Student: A phenylalanine sits between two cysteines on a loop of our target, a bacterial YgiT-type zinc finger domain-containing protein.

The target sequence is: MQCEFCGGETKKRNVKRQHWFQRQLYIVENVEAEVCTECGERYFHAKTLDAVDALLLKQHAVKEKLCVEVVEFTKAAA

The starting design, an 83-residue helical minibinder, is: SRSRRRRRIRRLLRVLVREAADLLARFARAGDVERAVDRISNRLEDAFQRHGAREYIYIVDAFRRATTLEDLRAVLEEMRRLA

A model of the two together, with the target as the first chain:
């Protein structure tokens, strides 16, 4: 397809996606996307993202669990 | 150049506003505010990070705090003013 950002050609590739669903963060591997060969922008079809969401709603295999710290940055007084 | 970067970022914002509006409309019809938040915030965060527009990440945070369709529409209108 033609990239909406830069007009370049896209190629289909499987990518790793940081994916928020129902206020939880997942890393979903091997998600097909169109990736612009010029600027690197990624385009996911709605059907693909719907399938990811459906997978996450079901009991699914977990490849790995990562503990992720949420840290609030407070600037020191200058 | 800063001028070229500013034009490029405005183009990015215009594309993202259109996509966010489409997603909001789709999930408003479904009554699914949470799905709209997820889809819009995911799209914006990926794009802002990929294109070096991290100064706009606060918009992603605003979408993630939304709990109603009215909240989503307000953030979208704010985003439109930037584009």
């Amino acid at each position: 397809m033609q990239c909406e950002f830069c007009g370049g050609e896209t190629k289909k590739r499987n990518v790793k996606r940081q994916h928020w669903f129902q206020r939880q963060l997942y890393i979903v591997e091997n998600v097909e996307a169109e990736v612009c060969t010029e600027c690197g922008e990624r385009y996911f079809h709605a059907k693909t993202l719907d399938a990811v969401d459906a997978l996450l709603l079901k009991q699914h295999a977990v490849k790995e669990k990562l503990c992720v710290e949420v840290v609030e940055f407070t600037k020191a007084a200058a | 150049s800063r001028s070229r970067r500013r034009r490029r970022i405005r183009r990015l914002l215009r594309v993202l506003v259109r996509e966010a509006a489409d997603l909001l409309a789709r999930f408003a019809r479904a009554g699914d505010v949470e799905r709209a938040v997820d889809r819009i915030s995911n799209r914006l965060e990926d794009a802002f990070q990929r294109h070096g527009a991290r100064e706009y990440i606060y918009i992603v945070d605003a979408f993630r705090r939304a709990t109603t369709l009215e909240d989503l529409r307000a953030v979208l209108e704010e985003m439109r003013r930037l584009a």

Tutor: That is target Phe5, in a site that also includes aromatic Trp20 and Phe21 and acidic Glu41, Asp50 and Asp53. All structures and binding changes here are computed, not measured.

Student: The first round tries I9A. Binder Ile9, in helix 1, has no stable contact with the target. What happens?

Tutor: Predicted affinity is essentially unchanged, so the starting design stays. Alanine makes no lasting contact either, and binder Arg11 loses a hydrogen bond to the target Phe5 backbone.

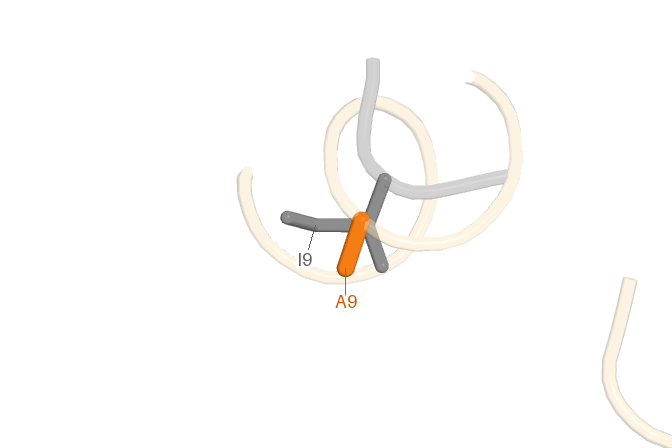
Binder substitution I9A, old side chain gray and new orange, with no target residue (otherwise blue) near enough to draw. Dashes in these pictures mark polar contacts in a single prediction; the text follows the consensus of the predictions, so the two can differ.

Student: Next come L24I, R35A, I57L and E77A. Only Arg35, in helix 2, touches the target, resting against Phe21 and forming a salt bridge with Asp53.

Tutor: The modelled interface deteriorates sharply, and the binder cannot be placed reliably. Losing that bridge may contribute, but four simultaneous substitutions obscure the cause.

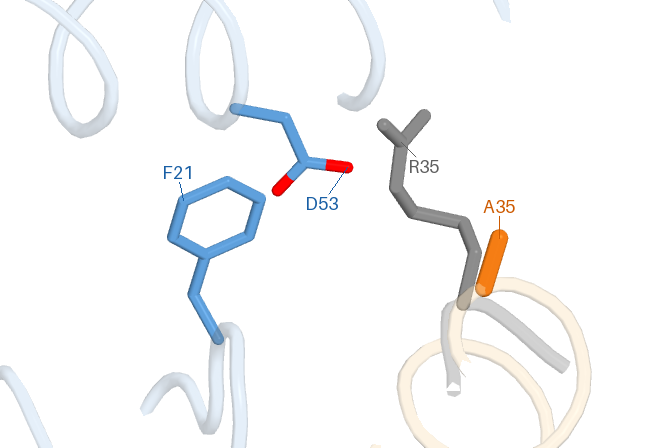
R35A beside target Phe21 and Asp53.

Student: What about R35A with E34M, H51Q and Y58F? In helix 2, Glu34 touches target Gln22, while His51 contacts target Phe5 and hydrogen-bonds to Glu41. Binder Tyr58 has no regular target partner.

Tutor: This set is expected to reduce affinity. No dependable binding arrangement emerges, and no single substitution can be blamed.

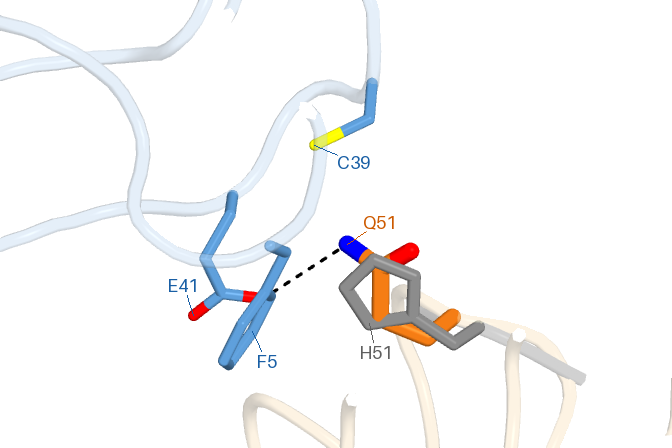
H51Q near target Phe5, Cys39 and Glu41.

Student: And H51F alone, replacing that histidine beside target Phe5 and Glu41?

Tutor: Predicted affinity falls steeply, with the new contacts uncertain. Phenylalanine is larger and cannot hydrogen-bond to Glu41, either of which could matter.

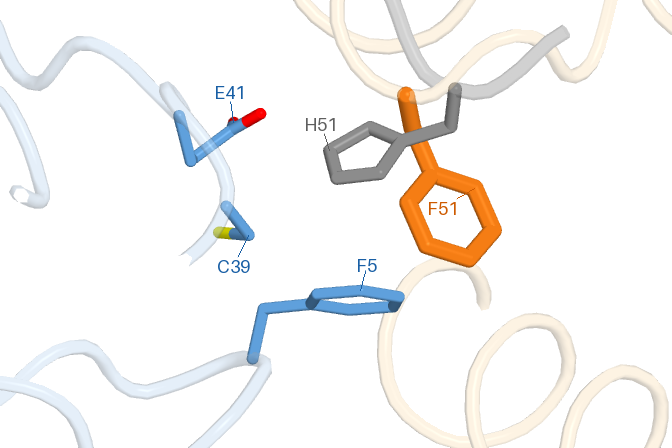
H51F with target Phe5, Cys39 and Glu41.

Student: R35M puts methionine where arginine meets target Phe21 and Asp53. How does it fare?

Tutor: The modelled interface deteriorates, leaving the docking unclear. Methionine keeps much of the length but no charge, suggesting that packing cannot replace the salt bridge.

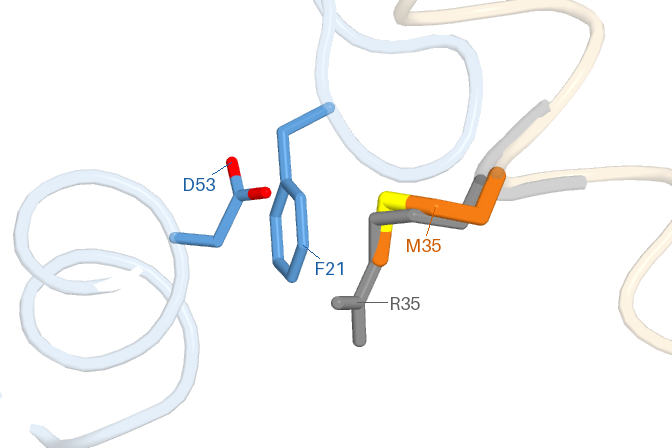
R35M near target Phe21 and Asp53.

Student: D46L replaces a helix 2 aspartate that pairs with target Arg42 but lies near the target's acidic Glu41.

Tutor: That is expected to reduce affinity greatly. The leucine's contacts are unresolved, but the salt bridge probably outweighs any repulsion relieved.

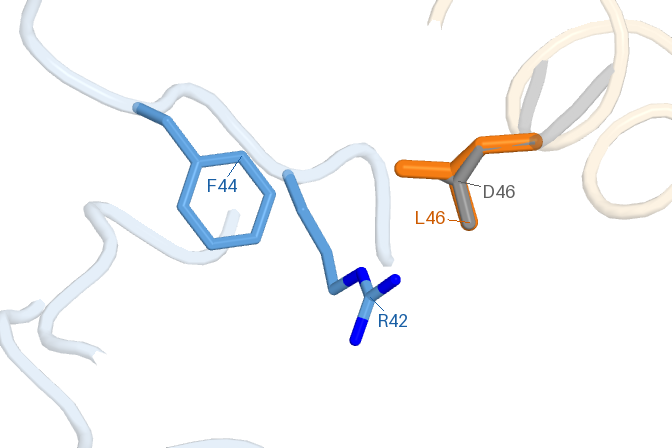
D46L overlaid on the earlier design's pose, with target Arg42 and Phe44.

Student: Now L12A, E19L, R39D and R50W. Binder Leu12 touches target Phe5, and Glu19 lies near target Glu4. Binder Arg39 contacts target Leu49 and bridges to Asp50 and Asp53, while binder Arg50 leans on target Glu41 and Arg42.

Tutor: Together they are expected to reduce affinity, and the complex is poorly defined. Aspartate facing two target aspartates is a plausible cause, though not an isolated one.

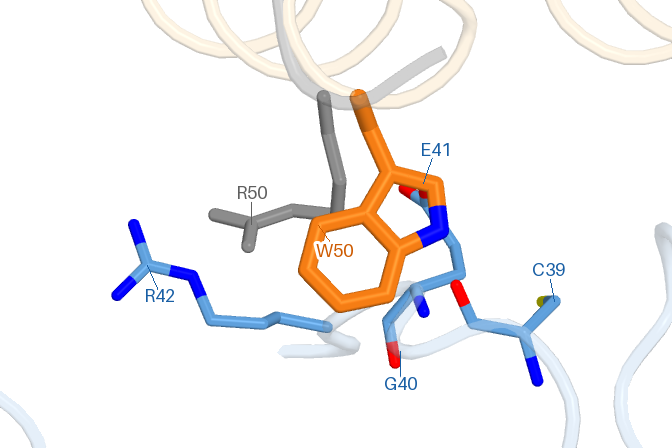
R50W superimposed on the earlier pose, near target Cys39, Glu41 and Arg42.

Student: E34T, D38L, R43V and R50Y all alter helix 2. Besides the Glu34 and Arg50 contacts, Asp38 meets target Trp20 and Phe21 and hydrogen-bonds to the Gln22 backbone, and binder Arg43 pairs with target Glu41.

Tutor: The modelled interface deteriorates severely, with no trustworthy placement. Removing several polar links at once may be why.

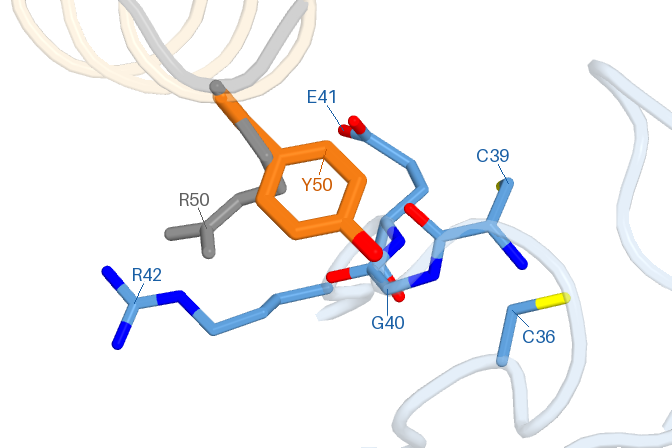
R50Y laid onto the earlier pose, near target Cys39, Glu41 and Arg42.

Student: What of L12G, R26A, D38F and H51V? Arg26, in helix 1, bridges to target Asp50; the others contact the target around Phe5 and Trp20.

Tutor: A large loss of affinity is predicted, and the new contacts are unknown. Glycine may loosen the helix while the others remove polar bonds, but their shares are inseparable.

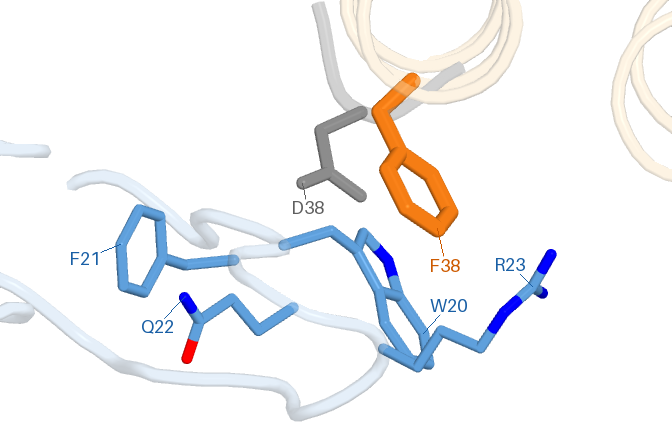
D38F beside target Trp20, Phe21, Gln22 and Arg23.

Student: Suppose R50W comes alone, replacing the arginine against target Glu41 and Arg42.

Tutor: It is expected to reduce affinity strongly, more than the earlier combination containing it. Without a reliable structure that difference is unexplained, though a rigid ring may fit worse here than flexible arginine.

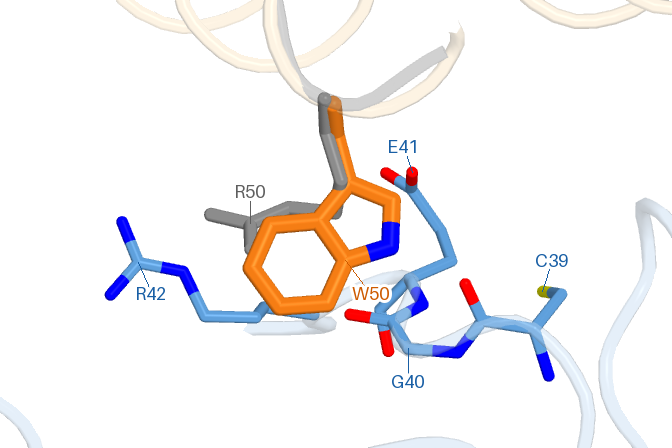
R50W overlaid on the earlier pose, with target Cys39, Gly40, Glu41 and Arg42.

Student: And R35A alone, trimming the side chain that reaches target Phe21 and Asp53?

Tutor: The modelled interface deteriorates, and its geometry becomes doubtful. As with methionine, the missing positive charge is the likely reason.

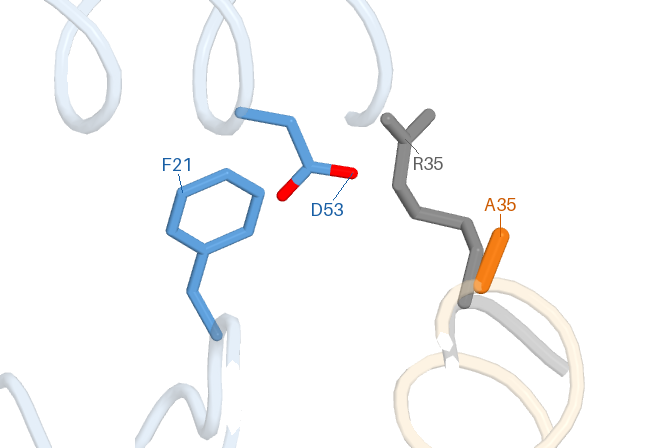
R35A with target Phe21 and Asp53.

Student: D38P replaces the aspartate that lies against target Trp20 and Phe21 and bonds to the Gln22 backbone. What follows?

Tutor: It is expected to reduce affinity substantially, and no clear complex emerges. Proline cannot supply that hydrogen bond and may also distort helix 2.

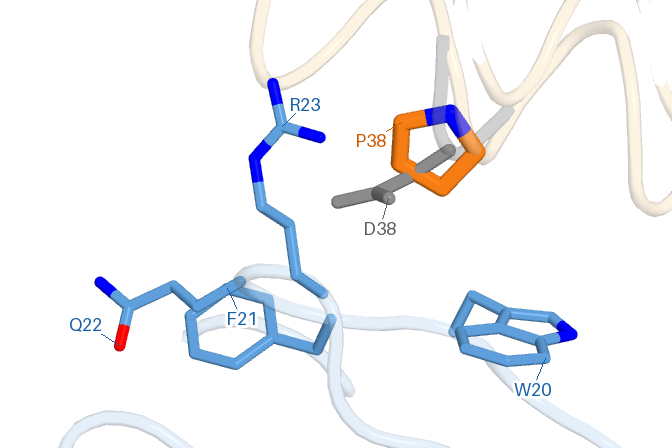
D38P near target Trp20, Phe21, Gln22 and Arg23.

Student: R35D reverses the charge of the binder residue that meets target Phe21 and Asp53.

Tutor: Predicted affinity drops sharply, further than with either neutral replacement alone, so the starting design remains the best design so far. The binder's position is unsettled, but repulsion from Asp53 would fit the trend.

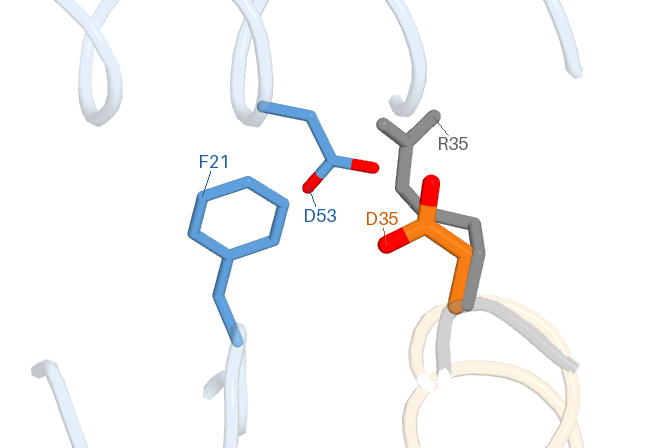
R35D placed on the earlier pose, beside target Phe21 and Asp53.

Student: L23N swaps in a polar side chain for a helix 1 leucine with no persistent target contact.

Tutor: That is expected to enhance affinity greatly, giving the new best design so far. Binder Asn23 has no lasting target contact either, and binder Arg39 loses its hydrogen bond to the target Leu49 backbone. The contacts do not explain the gain; a shift within the binder is one possibility.

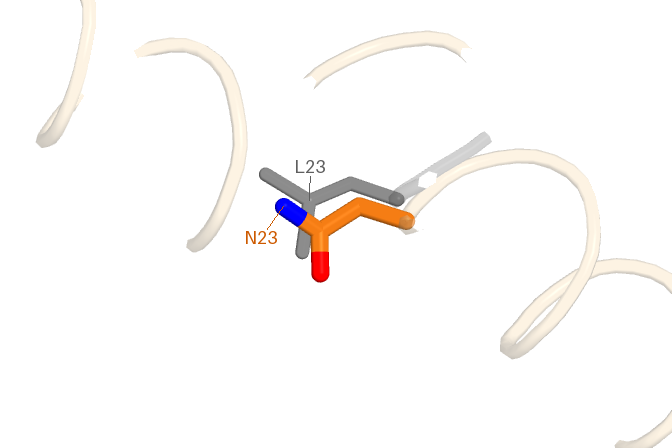
L23N, with no target residue close enough to draw.

Student: With Asn23 in place, the next round tries R8K, E34D, R39F and R64E. Binder Arg8 now touches target Phe5, and Glu34 touches target Gln22. Binder Arg39 meets target Leu49, Asp50 and Asp53, while Arg64, in helix 3, rests on target Trp20.

Tutor: The modelled interface deteriorates badly, and the set is dropped. The new contacts cannot be read with confidence. Losing Arg39's salt bridges could matter, but any of the four might contribute.

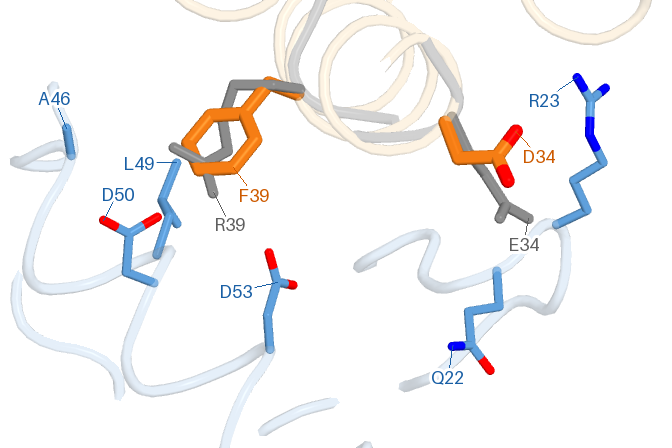
R39F and E34D, with target Gln22, Leu49, Asp50 and Asp53.

Student: What about E34M alone, replacing the glutamate against target Gln22?

Tutor: Expected affinity holds about level, so the substitution is not kept. Methionine rests against target Arg23 instead, suggesting that this position does not need a negative charge.

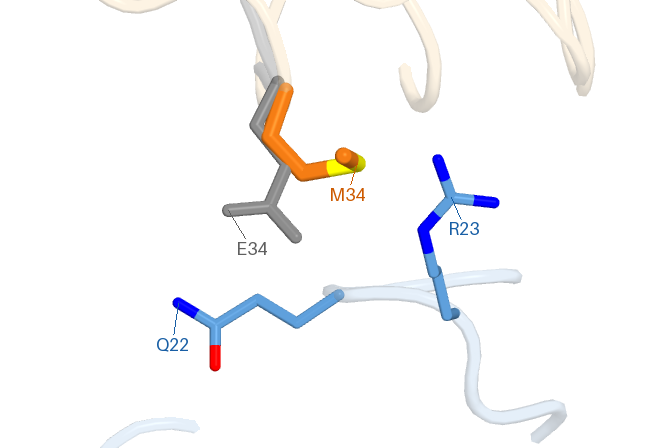
E34M beside target Gln22 and Arg23.

Student: Next are S3L, R5H, H51Q and R54G. Only His51 engages the target, touching Phe5, Cys39 and Glu41 and hydrogen-bonding to that glutamate.

Tutor: The modelled interface improves, and all four join the best design so far. Binder Gln51 keeps contact with target Phe5, while the others still lack stable target partners. Flexible, polar glutamine may suit this spot, but H51Q also appears in an earlier losing set, so the credit belongs to the group.

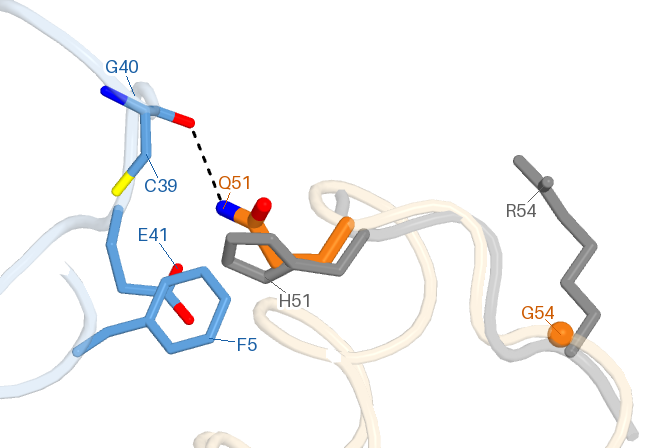
H51Q and R54G, with target Phe5, Cys39, Gly40 and Glu41.

Student: L12I changes the branching of the helix 1 side chain that touches target Phe5. How does that fare?

Tutor: It is expected to enhance affinity and is carried forward. Binder Ile12 still meets Phe5, and binder Ala47 now touches that ring too. The altered shape may let it settle more snugly between helices 1 and 2.

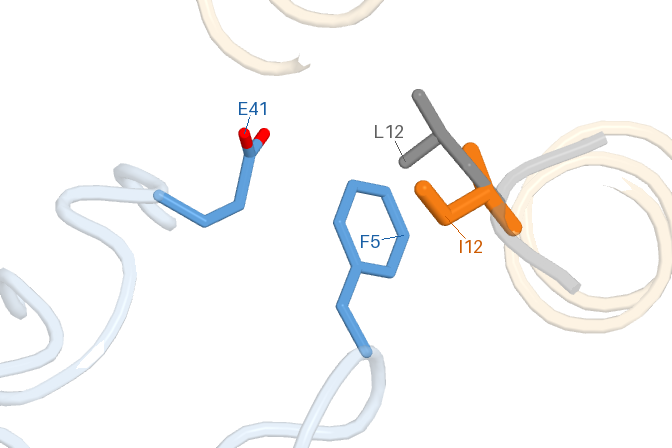
L12I near target Phe5 and Glu41.

Student: Which design comes out ahead overall?

Tutor: The one carrying S3L, R5H, L12I, L23N, H51Q and R54G. Its modelled interface is much improved over the start and is confidently predicted.

Its sequence is: SRLRHRRRIRRILRVLVREAADNLARFARAGDVERAVDRISNRLEDAFQRQGAGEYIYIVDAFRRATTLEDLRAVLEEMRRLA

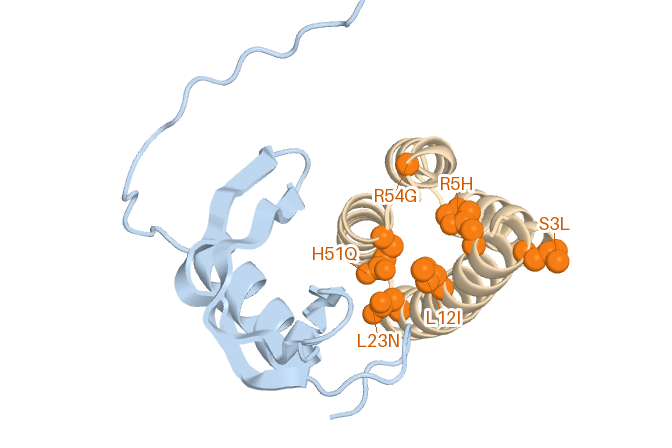
The whole final complex, target pale blue and binder pale orange, with side chains that differ from the start as orange spheres.

Student: So what does this target want from a binder?

Tutor: The predictions favor a nonpolar cradle for target Phe5, built from binder Ile12, Val15, Leu16 and Ala47. At its edge, position 51 seems to suit a polar residue: in the final design, glutamine touches the ring and hydrogen-bonds to target Glu41.

They also favor matched charges. Binder Arg26, Arg35 and Arg39 face the target's acidic patch at Asp50 and Asp53, binder Arg43 pairs with target Glu41, and binder Asp46 with target Arg42. Small polar side chains at binder positions 38 and 42 hydrogen-bond to the target backbone at Gln22 and Trp20. Among these positions, single substitutions support only Arg35, Asp38 and Asp46.

The predictions argue against a neutral or acidic residue at binder position 35, proline at 38, leucine at 46, tryptophan at 50 and phenylalanine at 51. They favor keeping Asn23, whose large computed benefit comes without any stable target contact.